Nanobody mutations against a Rhodoferax DUF4254 protein

The target is a DUF4254 domain-containing protein from Rhodoferax sp. The site is a mostly helical surface where hydrophobic and charged side chains lie together.

Target sequence: MQATADDISAFEAAKDCLAYWIDIHNGMIADECGAPMPDIDLLASLRSERSKLARLRAALHISDSAEIARVLGEYGEMLSVWRDQHHPLAA

Starting nanobody: QVQLVESGGGLVQAGGSLRLSCAASERAFSKFNMGWFRQAPGKEREFVAAISWLLGSTDYADSVKGRFTISRDNNKNTISLQMNSLKPEDTAVYYCAATYSLDSTLLNGGDLHWGQGTQVTVSS

Predicted structure:
Amino acid sequence: MQATADDISAFEAAKDCLAYWIDIHNGMIADECGAPMPDIDLLASLRSERSKLARLRAALHISDSAEIARVLGEYGEMLSVWRDQHHPLAA
Amino acid sequence: QVQLVESGGGLVQAGGSLRLSCAASERAFSKFNMGWFRQAPGKEREFVAAISWLLGSTDYADSVKGRFTISRDNNKNTISLQMNSLKPEDTAVYYCAATYSLDSTLLNGGDLHWGQGTQVTVSS
Repeated sequence: MQATADDISAFEAAKDCLAYWIDIHNGMIADECGAPMPDIDLLASLRSERSKLARLRAALHISDSAEIARVLGEYGEMLSVWRDQHHPLAA
Repeated sequence: QVQLVESGGGLVQAGGSLRLSCAASERAFSKFNMGWFRQAPGKEREFVAAISWLLGSTDYADSVKGRFTISRDNNKNTISLQMNSLKPEDTAVYYCAATYSLDSTLLNGGDLHWGQGTQVTVSS
């Protein structure tokens, strides 16, 4: 079976969306590690979620259109909300 | 460590209302899905309600839908449970719970952090 240009684009967008979430977790982990009294349980949970995201991204296959659509829908919506809440104002 | 402190429990007549609050310590509020479980004597702890940290999505046990409302106050770093039309079967220790997760399965997929519990007693 041949992947279409739309399939390739969706696959790359899903991988990019997961990469953004991994990077967001890198930031949250760094912030917590730098806190005066880091919350060890929170760090464990953040690292666990980062690992889950990394495994999901690595396992994503271009032929699995249902999973690609799920990732774009769910993680994309969450990313949009996160950015709105953490939008760095130009001011 | 994550610390959750419940308040607002007490004794109330059937048909009455109570509002429970749970304050999250440190940074847990801004990153944790949070919610409520309850445990009546001799029974297993059961899910009551949850609210997600990012989307604000809510979920409720069927037994409390329409009577209980979970809400989130980002200014006070608290969640609340407004309990209306209380019944004797709502009598239980109510526990605040929290976990970090991005998926839509609010409180049912990970290790939960628990508060110490607050007693709610609904008399006939």

Numbering runs sequentially along each chain, without an antibody scheme. All structures and binding outcomes here are computational estimates, and none has been measured.

Initially, the binder's CDR1 meets target Met28, Glu32 and Leu42, and its CDR2 leucines cover the patch around target Met78 and Val81. CDR3 lies against target His25, Glu49 and their neighbours. Each step mutates the incumbent, the best design so far, and is judged against it.

1. What does F29A/K31P/S52N do in CDR1 and CDR2? Prediction: It ranks better and becomes the incumbent. Binder Ala29 settles against target Met28 and Leu46, whereas Phe29 had no stable partner. Pro31 gives up lysine's contacts with target Met28 and Leu42, and Asn52 grazes target Met78. Binder Phe32 moves from target Leu42 to Trp21, suggesting that CDR1 reseats, though no single mutation can be credited.

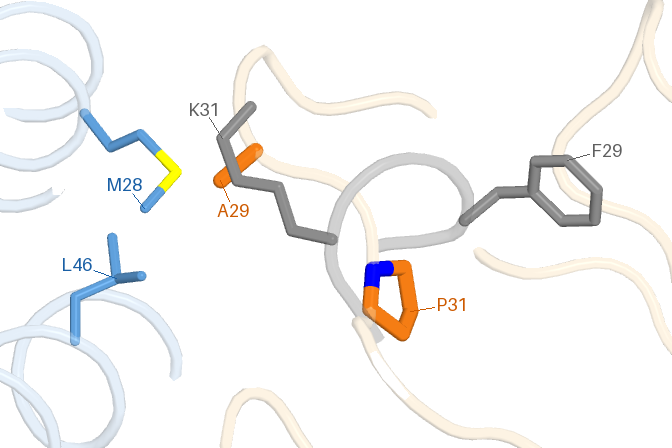
F29A/K31P near target Met28 and Leu46, with the old binder laid onto the new pose, old side chains gray, new ones orange and target residues blue. Here and below, any dashes link polar atoms that lie close in one sampled model; the discussion ignores those that don't recur across predictions.

2. How does Y100F fare in CDR3? Prediction: The ranking is about the same, so the incumbent stays. The binder's ring still rests on target Leu42 and Ser45, though no longer on Leu46. The tyrosine hydroxyl appears dispensable.

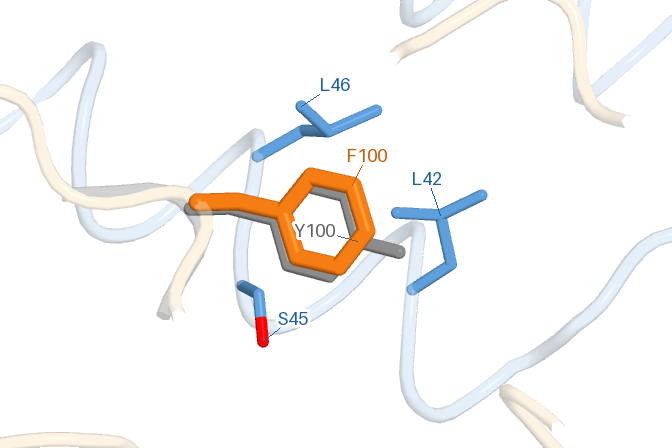
Y100F beside target Leu42, Ser45 and Leu46.

3. What follows from A29F/L54I/L55A/N108L? Prediction: Affinity is expected to fall sharply. In CDR2, Ile54 keeps target Met78 and Val81 but loses Trp21 and Trp82, while Ala55 no longer reaches target Glu77 or Met78. Binder Phe29 adds target Leu42, and position 108 stays unengaged. Thinner hydrophobic packing by CDR2 is a plausible cause.

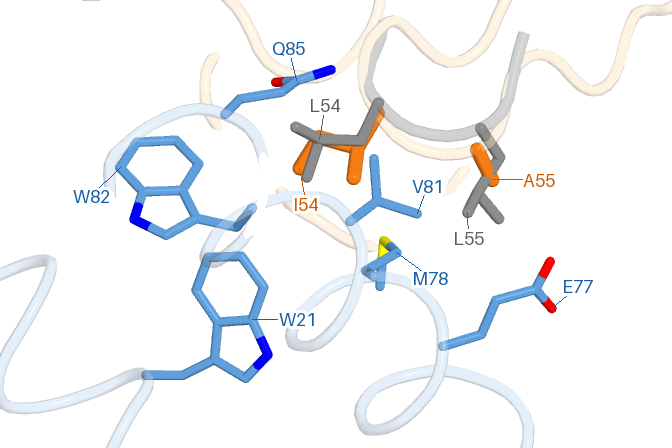
L54I/L55A with target Trp21, Glu77, Met78, Val81 and Trp82.

4. What is the effect of W53L in CDR2? Prediction: It is expected to enhance affinity and is carried forward. Neither side chain holds a lasting contact with the target, so the contacts do not explain the gain.

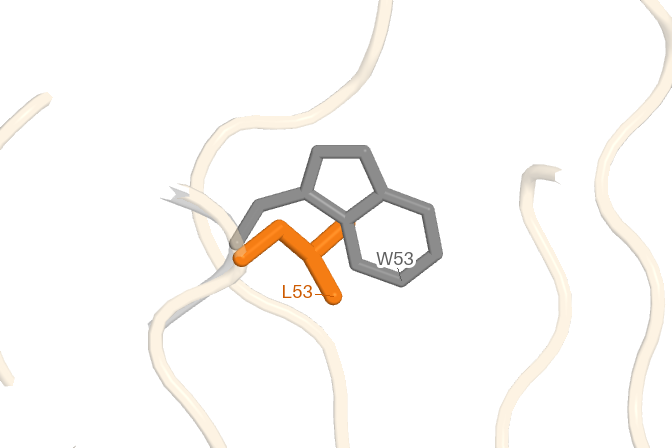
W53L, with no target residue close enough to draw.

5. Where does N52S/T99S/D111N rank? Prediction: About level with the incumbent, which remains. Binder Asp111 hydrogen-bonded to target Ser45, whereas Asn111 only brushes Ser45 and Ser48. Neither new serine engages the target, and binder Leu54 loses target Trp21. Both lost interactions seem expendable here.

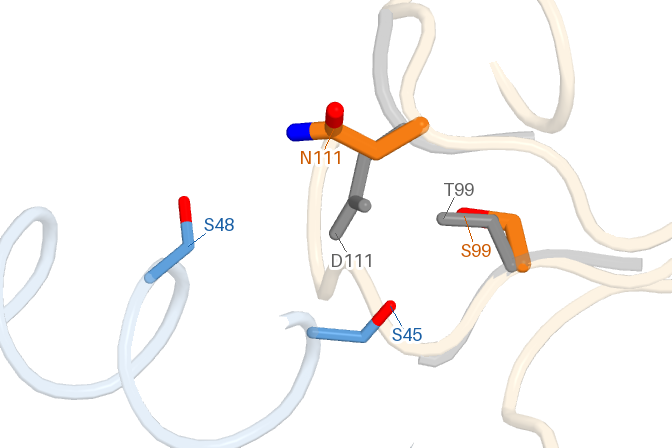
D111N/T99S with target Ser45 and Ser48.

6. What does L106S do in CDR3? Prediction: Little changes, and it is not adopted. Neither leucine nor serine contacts the target consistently, which may explain the indifference.

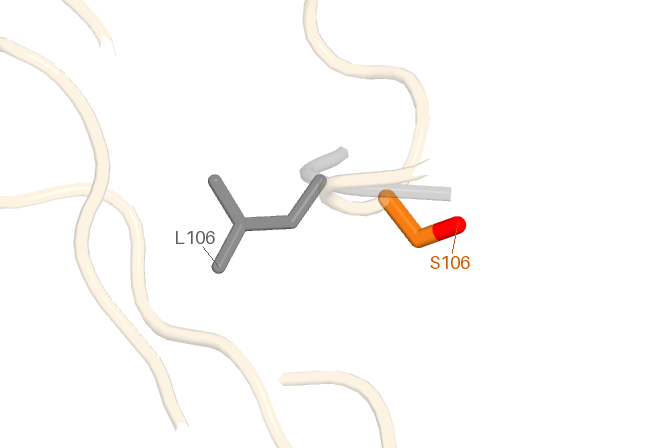
L106S, with no target residue within drawing range.

7. How does Y100R compare? Prediction: It ranks worse. Binder Tyr100 lay across target Leu42, Ser45 and Leu46, but arginine retains only Leu42. Hydrogen bonds from binder Val2 to target Asp39 and from binder Arg27 to the backbone of target Met37 also disappear. A flexible, charged side chain probably suits this leucine patch less well than a ring.

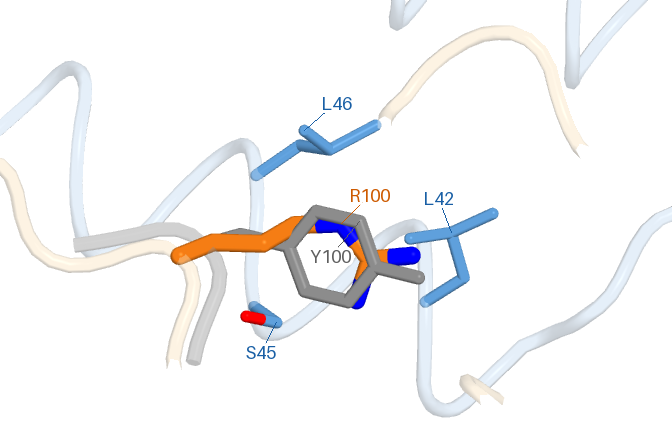
Y100R beside target Leu42, Ser45 and Leu46.

8. What happens with L55N/S101G/L102F? Prediction: The variant ranks far worse. Glycine lacks the hydroxyl of binder Ser101, and the hydrogen bonds to target Glu49 and Lys52 vanish. Phe102 keeps target Trp21, Tyr75 and Met78 but loses Leu53 and the backbone bond to Glu49, while Asn55 loses target Glu77. Weaker polar anchoring of CDR3 may contribute, as may binder Asp103 approaching the similarly charged target Glu74.

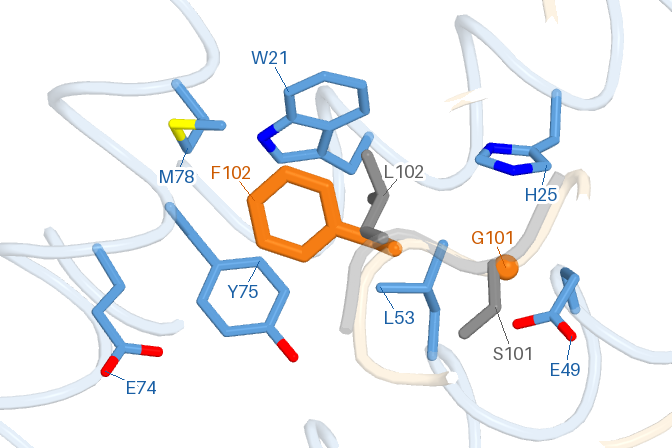
L102F/S101G among target Trp21, Glu49, Leu53, Tyr75 and Met78.

9. How does L55Y/Y100F/L102S/D111P fare? Prediction: A large reduction in affinity is expected. The binder cannot be placed reliably, so its new contacts are unknown. Y100F alone was neutral, which points toward the other mutations or their combination. These include replacing binder Leu102, which nestled among target Trp21, Leu53, Tyr75 and Met78.

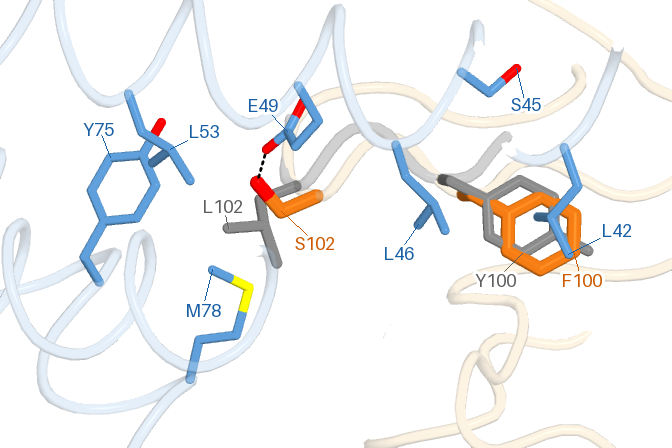
L102S/Y100F with target Leu42, Leu46, Glu49, Leu53, Tyr75 and Met78.

10. What comes of R27L/A29G/L55F/S101A? Prediction: It ranks far below the incumbent, with no dependable binding geometry. The mutations remove the charge that paired binder Arg27 with target Glu32 and the Ser101 hydroxyl facing target Glu49 and Lys52. They also alter the side chains that met target Met28 and Met78. Any of these could matter.

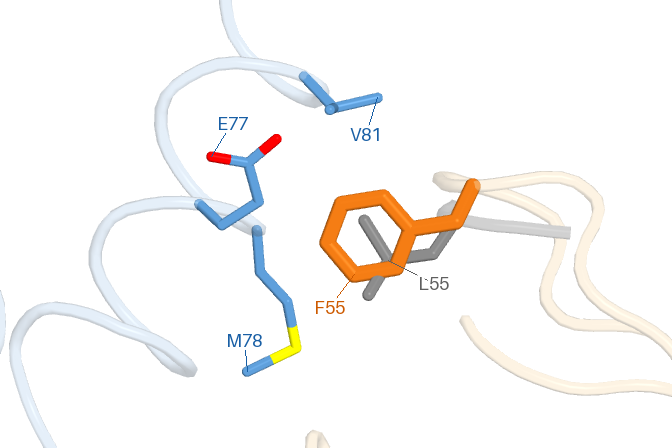
L55F near target Glu77, Met78 and Val81.

11. What is the effect of L107M in CDR3? Prediction: Expected affinity is essentially unchanged, and the incumbent stands. Neither side chain has a persistent target partner. Binder Leu102 loses its packing against target Glu49 without evident cost.

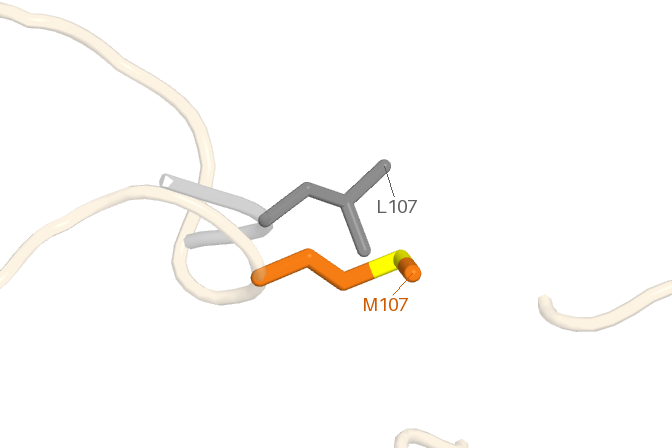
L107M, with no target residue near enough to show.

12. Where does L54N/L55I/Y100S/S101L rank? Prediction: Far worse, and the modelled complex is too uncertain to read. Polar residues replace binder Leu54 and Tyr100, which covered the patches around target Val81 and Leu42. Meanwhile, leucine replaces the serine that bonded to target Glu49 and Lys52. The chemistry is probably mismatched in both directions.

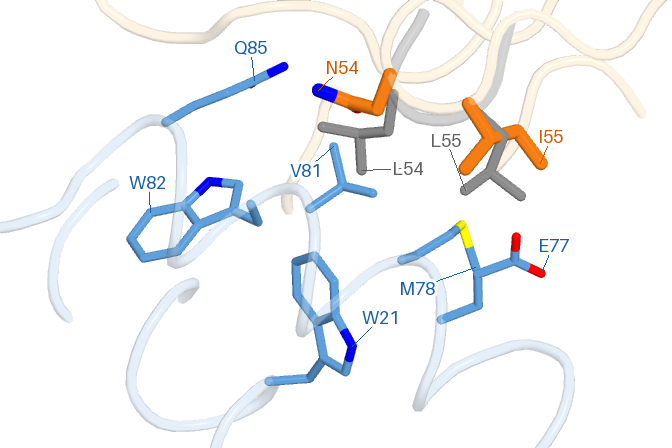
L54N/L55I laid onto the earlier design's pose, with target Trp21, Glu77, Met78, Val81 and Trp82.

13. What does R27H/Y100F/L102I/D103N do? Prediction: It is expected to reduce affinity. Binder His27 loses arginine's salt bridge to target Glu32 and hydrogen bond to Met37. Ile102 loses target Leu53, Phe100 loses target Ser45, and binder Ser101 releases target Lys52. A new hydrogen bond from Asn103 to target Glu74 apparently fails to compensate.

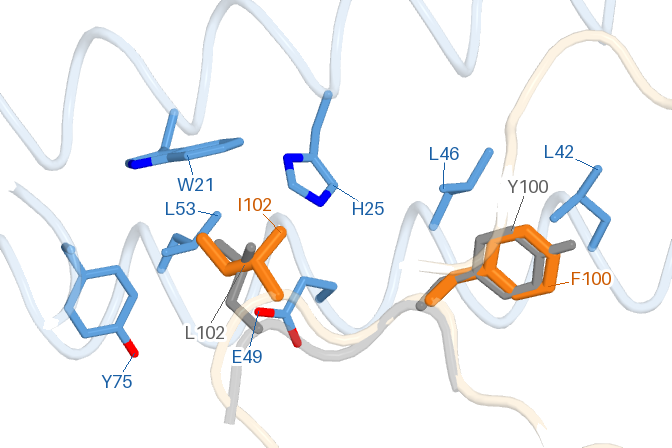
L102I/Y100F with target Trp21, Leu42, Leu46, Glu49, Leu53 and Tyr75.

14. How does A28D/N52Y/S101L compare? Prediction: The ranking drops steeply, and no trustworthy pose emerges. Leucine cannot reproduce the side-chain hydrogen bonds of binder Ser101. Asp28 might also repel target Asp31, and Tyr52 might crowd target Met78, residues that their predecessors only grazed.

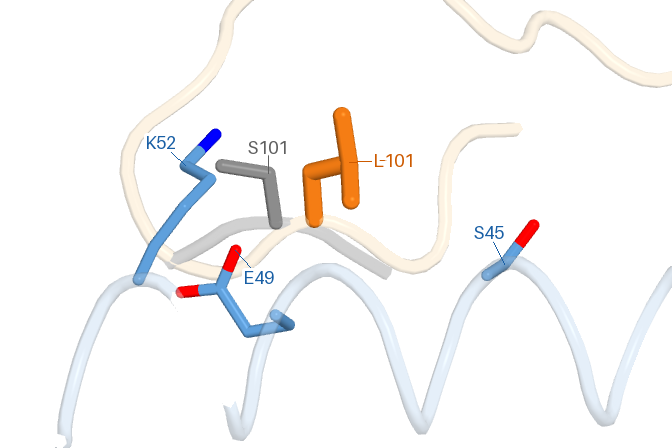
S101L with target Ser45, Glu49 and Lys52.

15. What follows from T99S/S104L/T105S/L106S in CDR3? Prediction: This variant ranks better and takes over as incumbent. None of these positions holds a stable target contact before or after, so the effect may come through loop shape. Binder Phe32 gains target Met78, and binder Asp103 hydrogen-bonds to target Tyr75, although it also nears the acidic Glu74. Binder Leu54 and Leu102 lose packing against target Trp21 and Glu49, respectively.

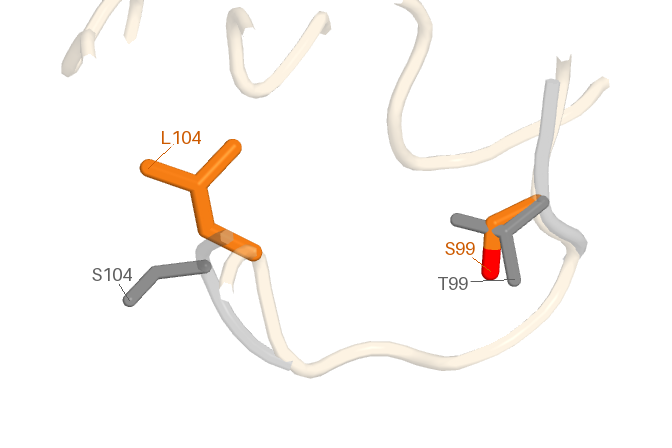
T99S/S104L, with no target residue close enough to draw.

16. What happens with F32Y/L54Y/L55W/S101N? Prediction: It is expected to reduce affinity greatly. Binder Tyr32 gains a hydrogen bond to target His25 but leaves Met28 and Met78. Tyr54 shifts from target Met78 toward Gln85 and His86, while Trp55 keeps leucine's partners. Asn101 bonds to target Glu49 but not Lys52, and binder Asp103 loses target Tyr75. The larger side chains may fit poorly around the methionines.

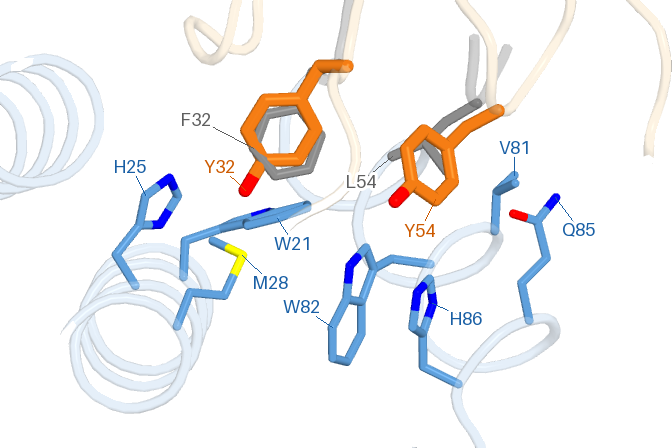
L54Y/F32Y with target Trp21, His25, Met28, Val81, Trp82 and Gln85.

17. How does A29Y/L102N/D103L/H113F fare? Prediction: It roughly ties with the incumbent, which is retained. Binder Tyr29 trades target Leu46 for a hydrogen bond to Asp31, and Asn102 trades target Leu53 for one to His25 while keeping its backbone bond to Glu49. Leu103 forfeits salt bridges to target Lys52 and Arg70 but removes the like charge beside Glu74. Phe113 exchanges a hydrogen bond to target Ser45 for broader packing. Gains and losses may cancel.

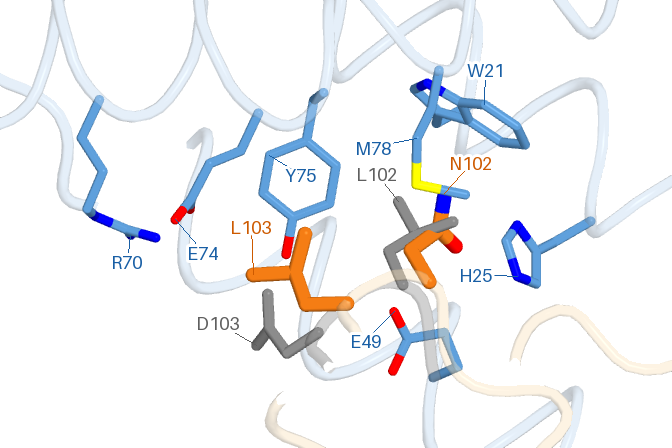
L102N/D103L among target Trp21, His25, Glu49, Arg70, Glu74 and Tyr75.

18. Where does N52S/L53W/L54I/N108L rank? Prediction: Far worse than the incumbent. Binder Ile54 adds contacts with target Trp21 and Gln85, Trp53 skims that same glutamine, and Ser52 and Leu108 are unengaged. Elsewhere, binder Phe32 loses target Met78 and binder Asp103 loses target Tyr75. Reversing the favorable W53L may contribute, but the contacts do not clearly explain so large a drop.

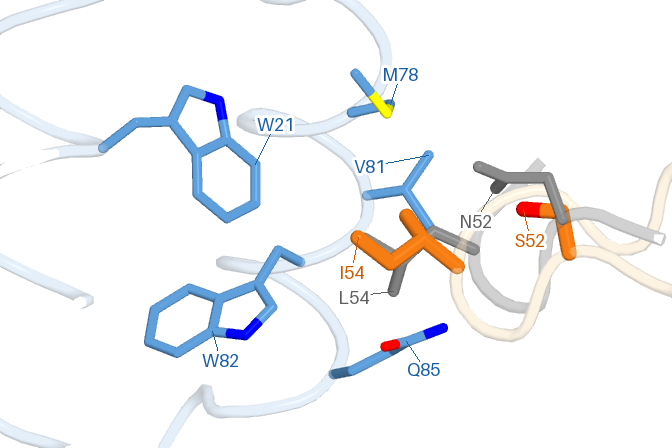
L54I/N52S with target Trp21, Met78, Val81, Trp82 and Gln85.

The best design overall comes from step 15 and carries F29A/K31P/S52N/W53L/T99S/S104L/T105S/L106S. It ranks far better than the start, and its interface is predicted with confidence.

Final nanobody: QVQLVESGGGLVQAGGSLRLSCAASERAASPFNMGWFRQAPGKEREFVAAINLLLGSTDYADSVKGRFTISRDNNKNTISLQMNSLKPEDTAVYYCAASYSLDLSSLNGGDLHWGQGTQVTVSS

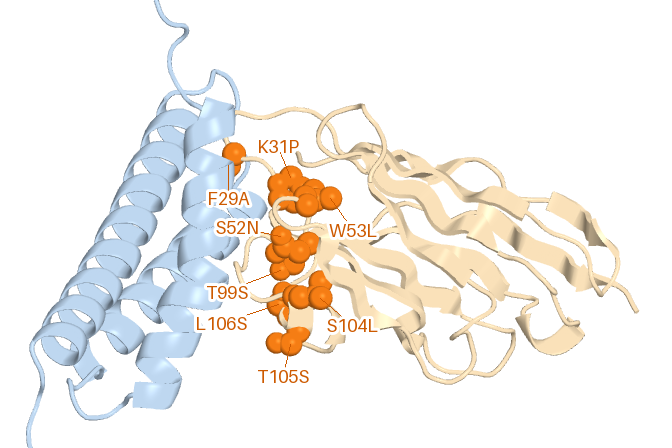
The whole final complex, with the target pale blue, the binder pale orange and side chains that differ from the start as orange spheres.

The predictions favor hydrophobic cover around target Trp21, Met28 and Met78, supplied by binder Ala29, Phe32, Leu54, Leu55 and Leu102. Position 102 has some latitude, since asparagine is tolerated in one combination. At binder position 100, single mutations support an aromatic ring against target Leu42 and argue against arginine.

Around this packing, the favored design pairs binder Arg27 with target Glu32, binder Asp103 with target Lys52 and Arg70, and the small, polar binder Ser101 with target Glu49 and Lys52. Loop residues without direct contacts also count, with leucine preferred to tryptophan at binder position 53. Every variant that replaces binder Leu54, Leu55 or Ser101 ranks far worse, although always alongside other mutations. The predictions therefore favor keeping those three and avoiding added bulk or a reversal of polarity there.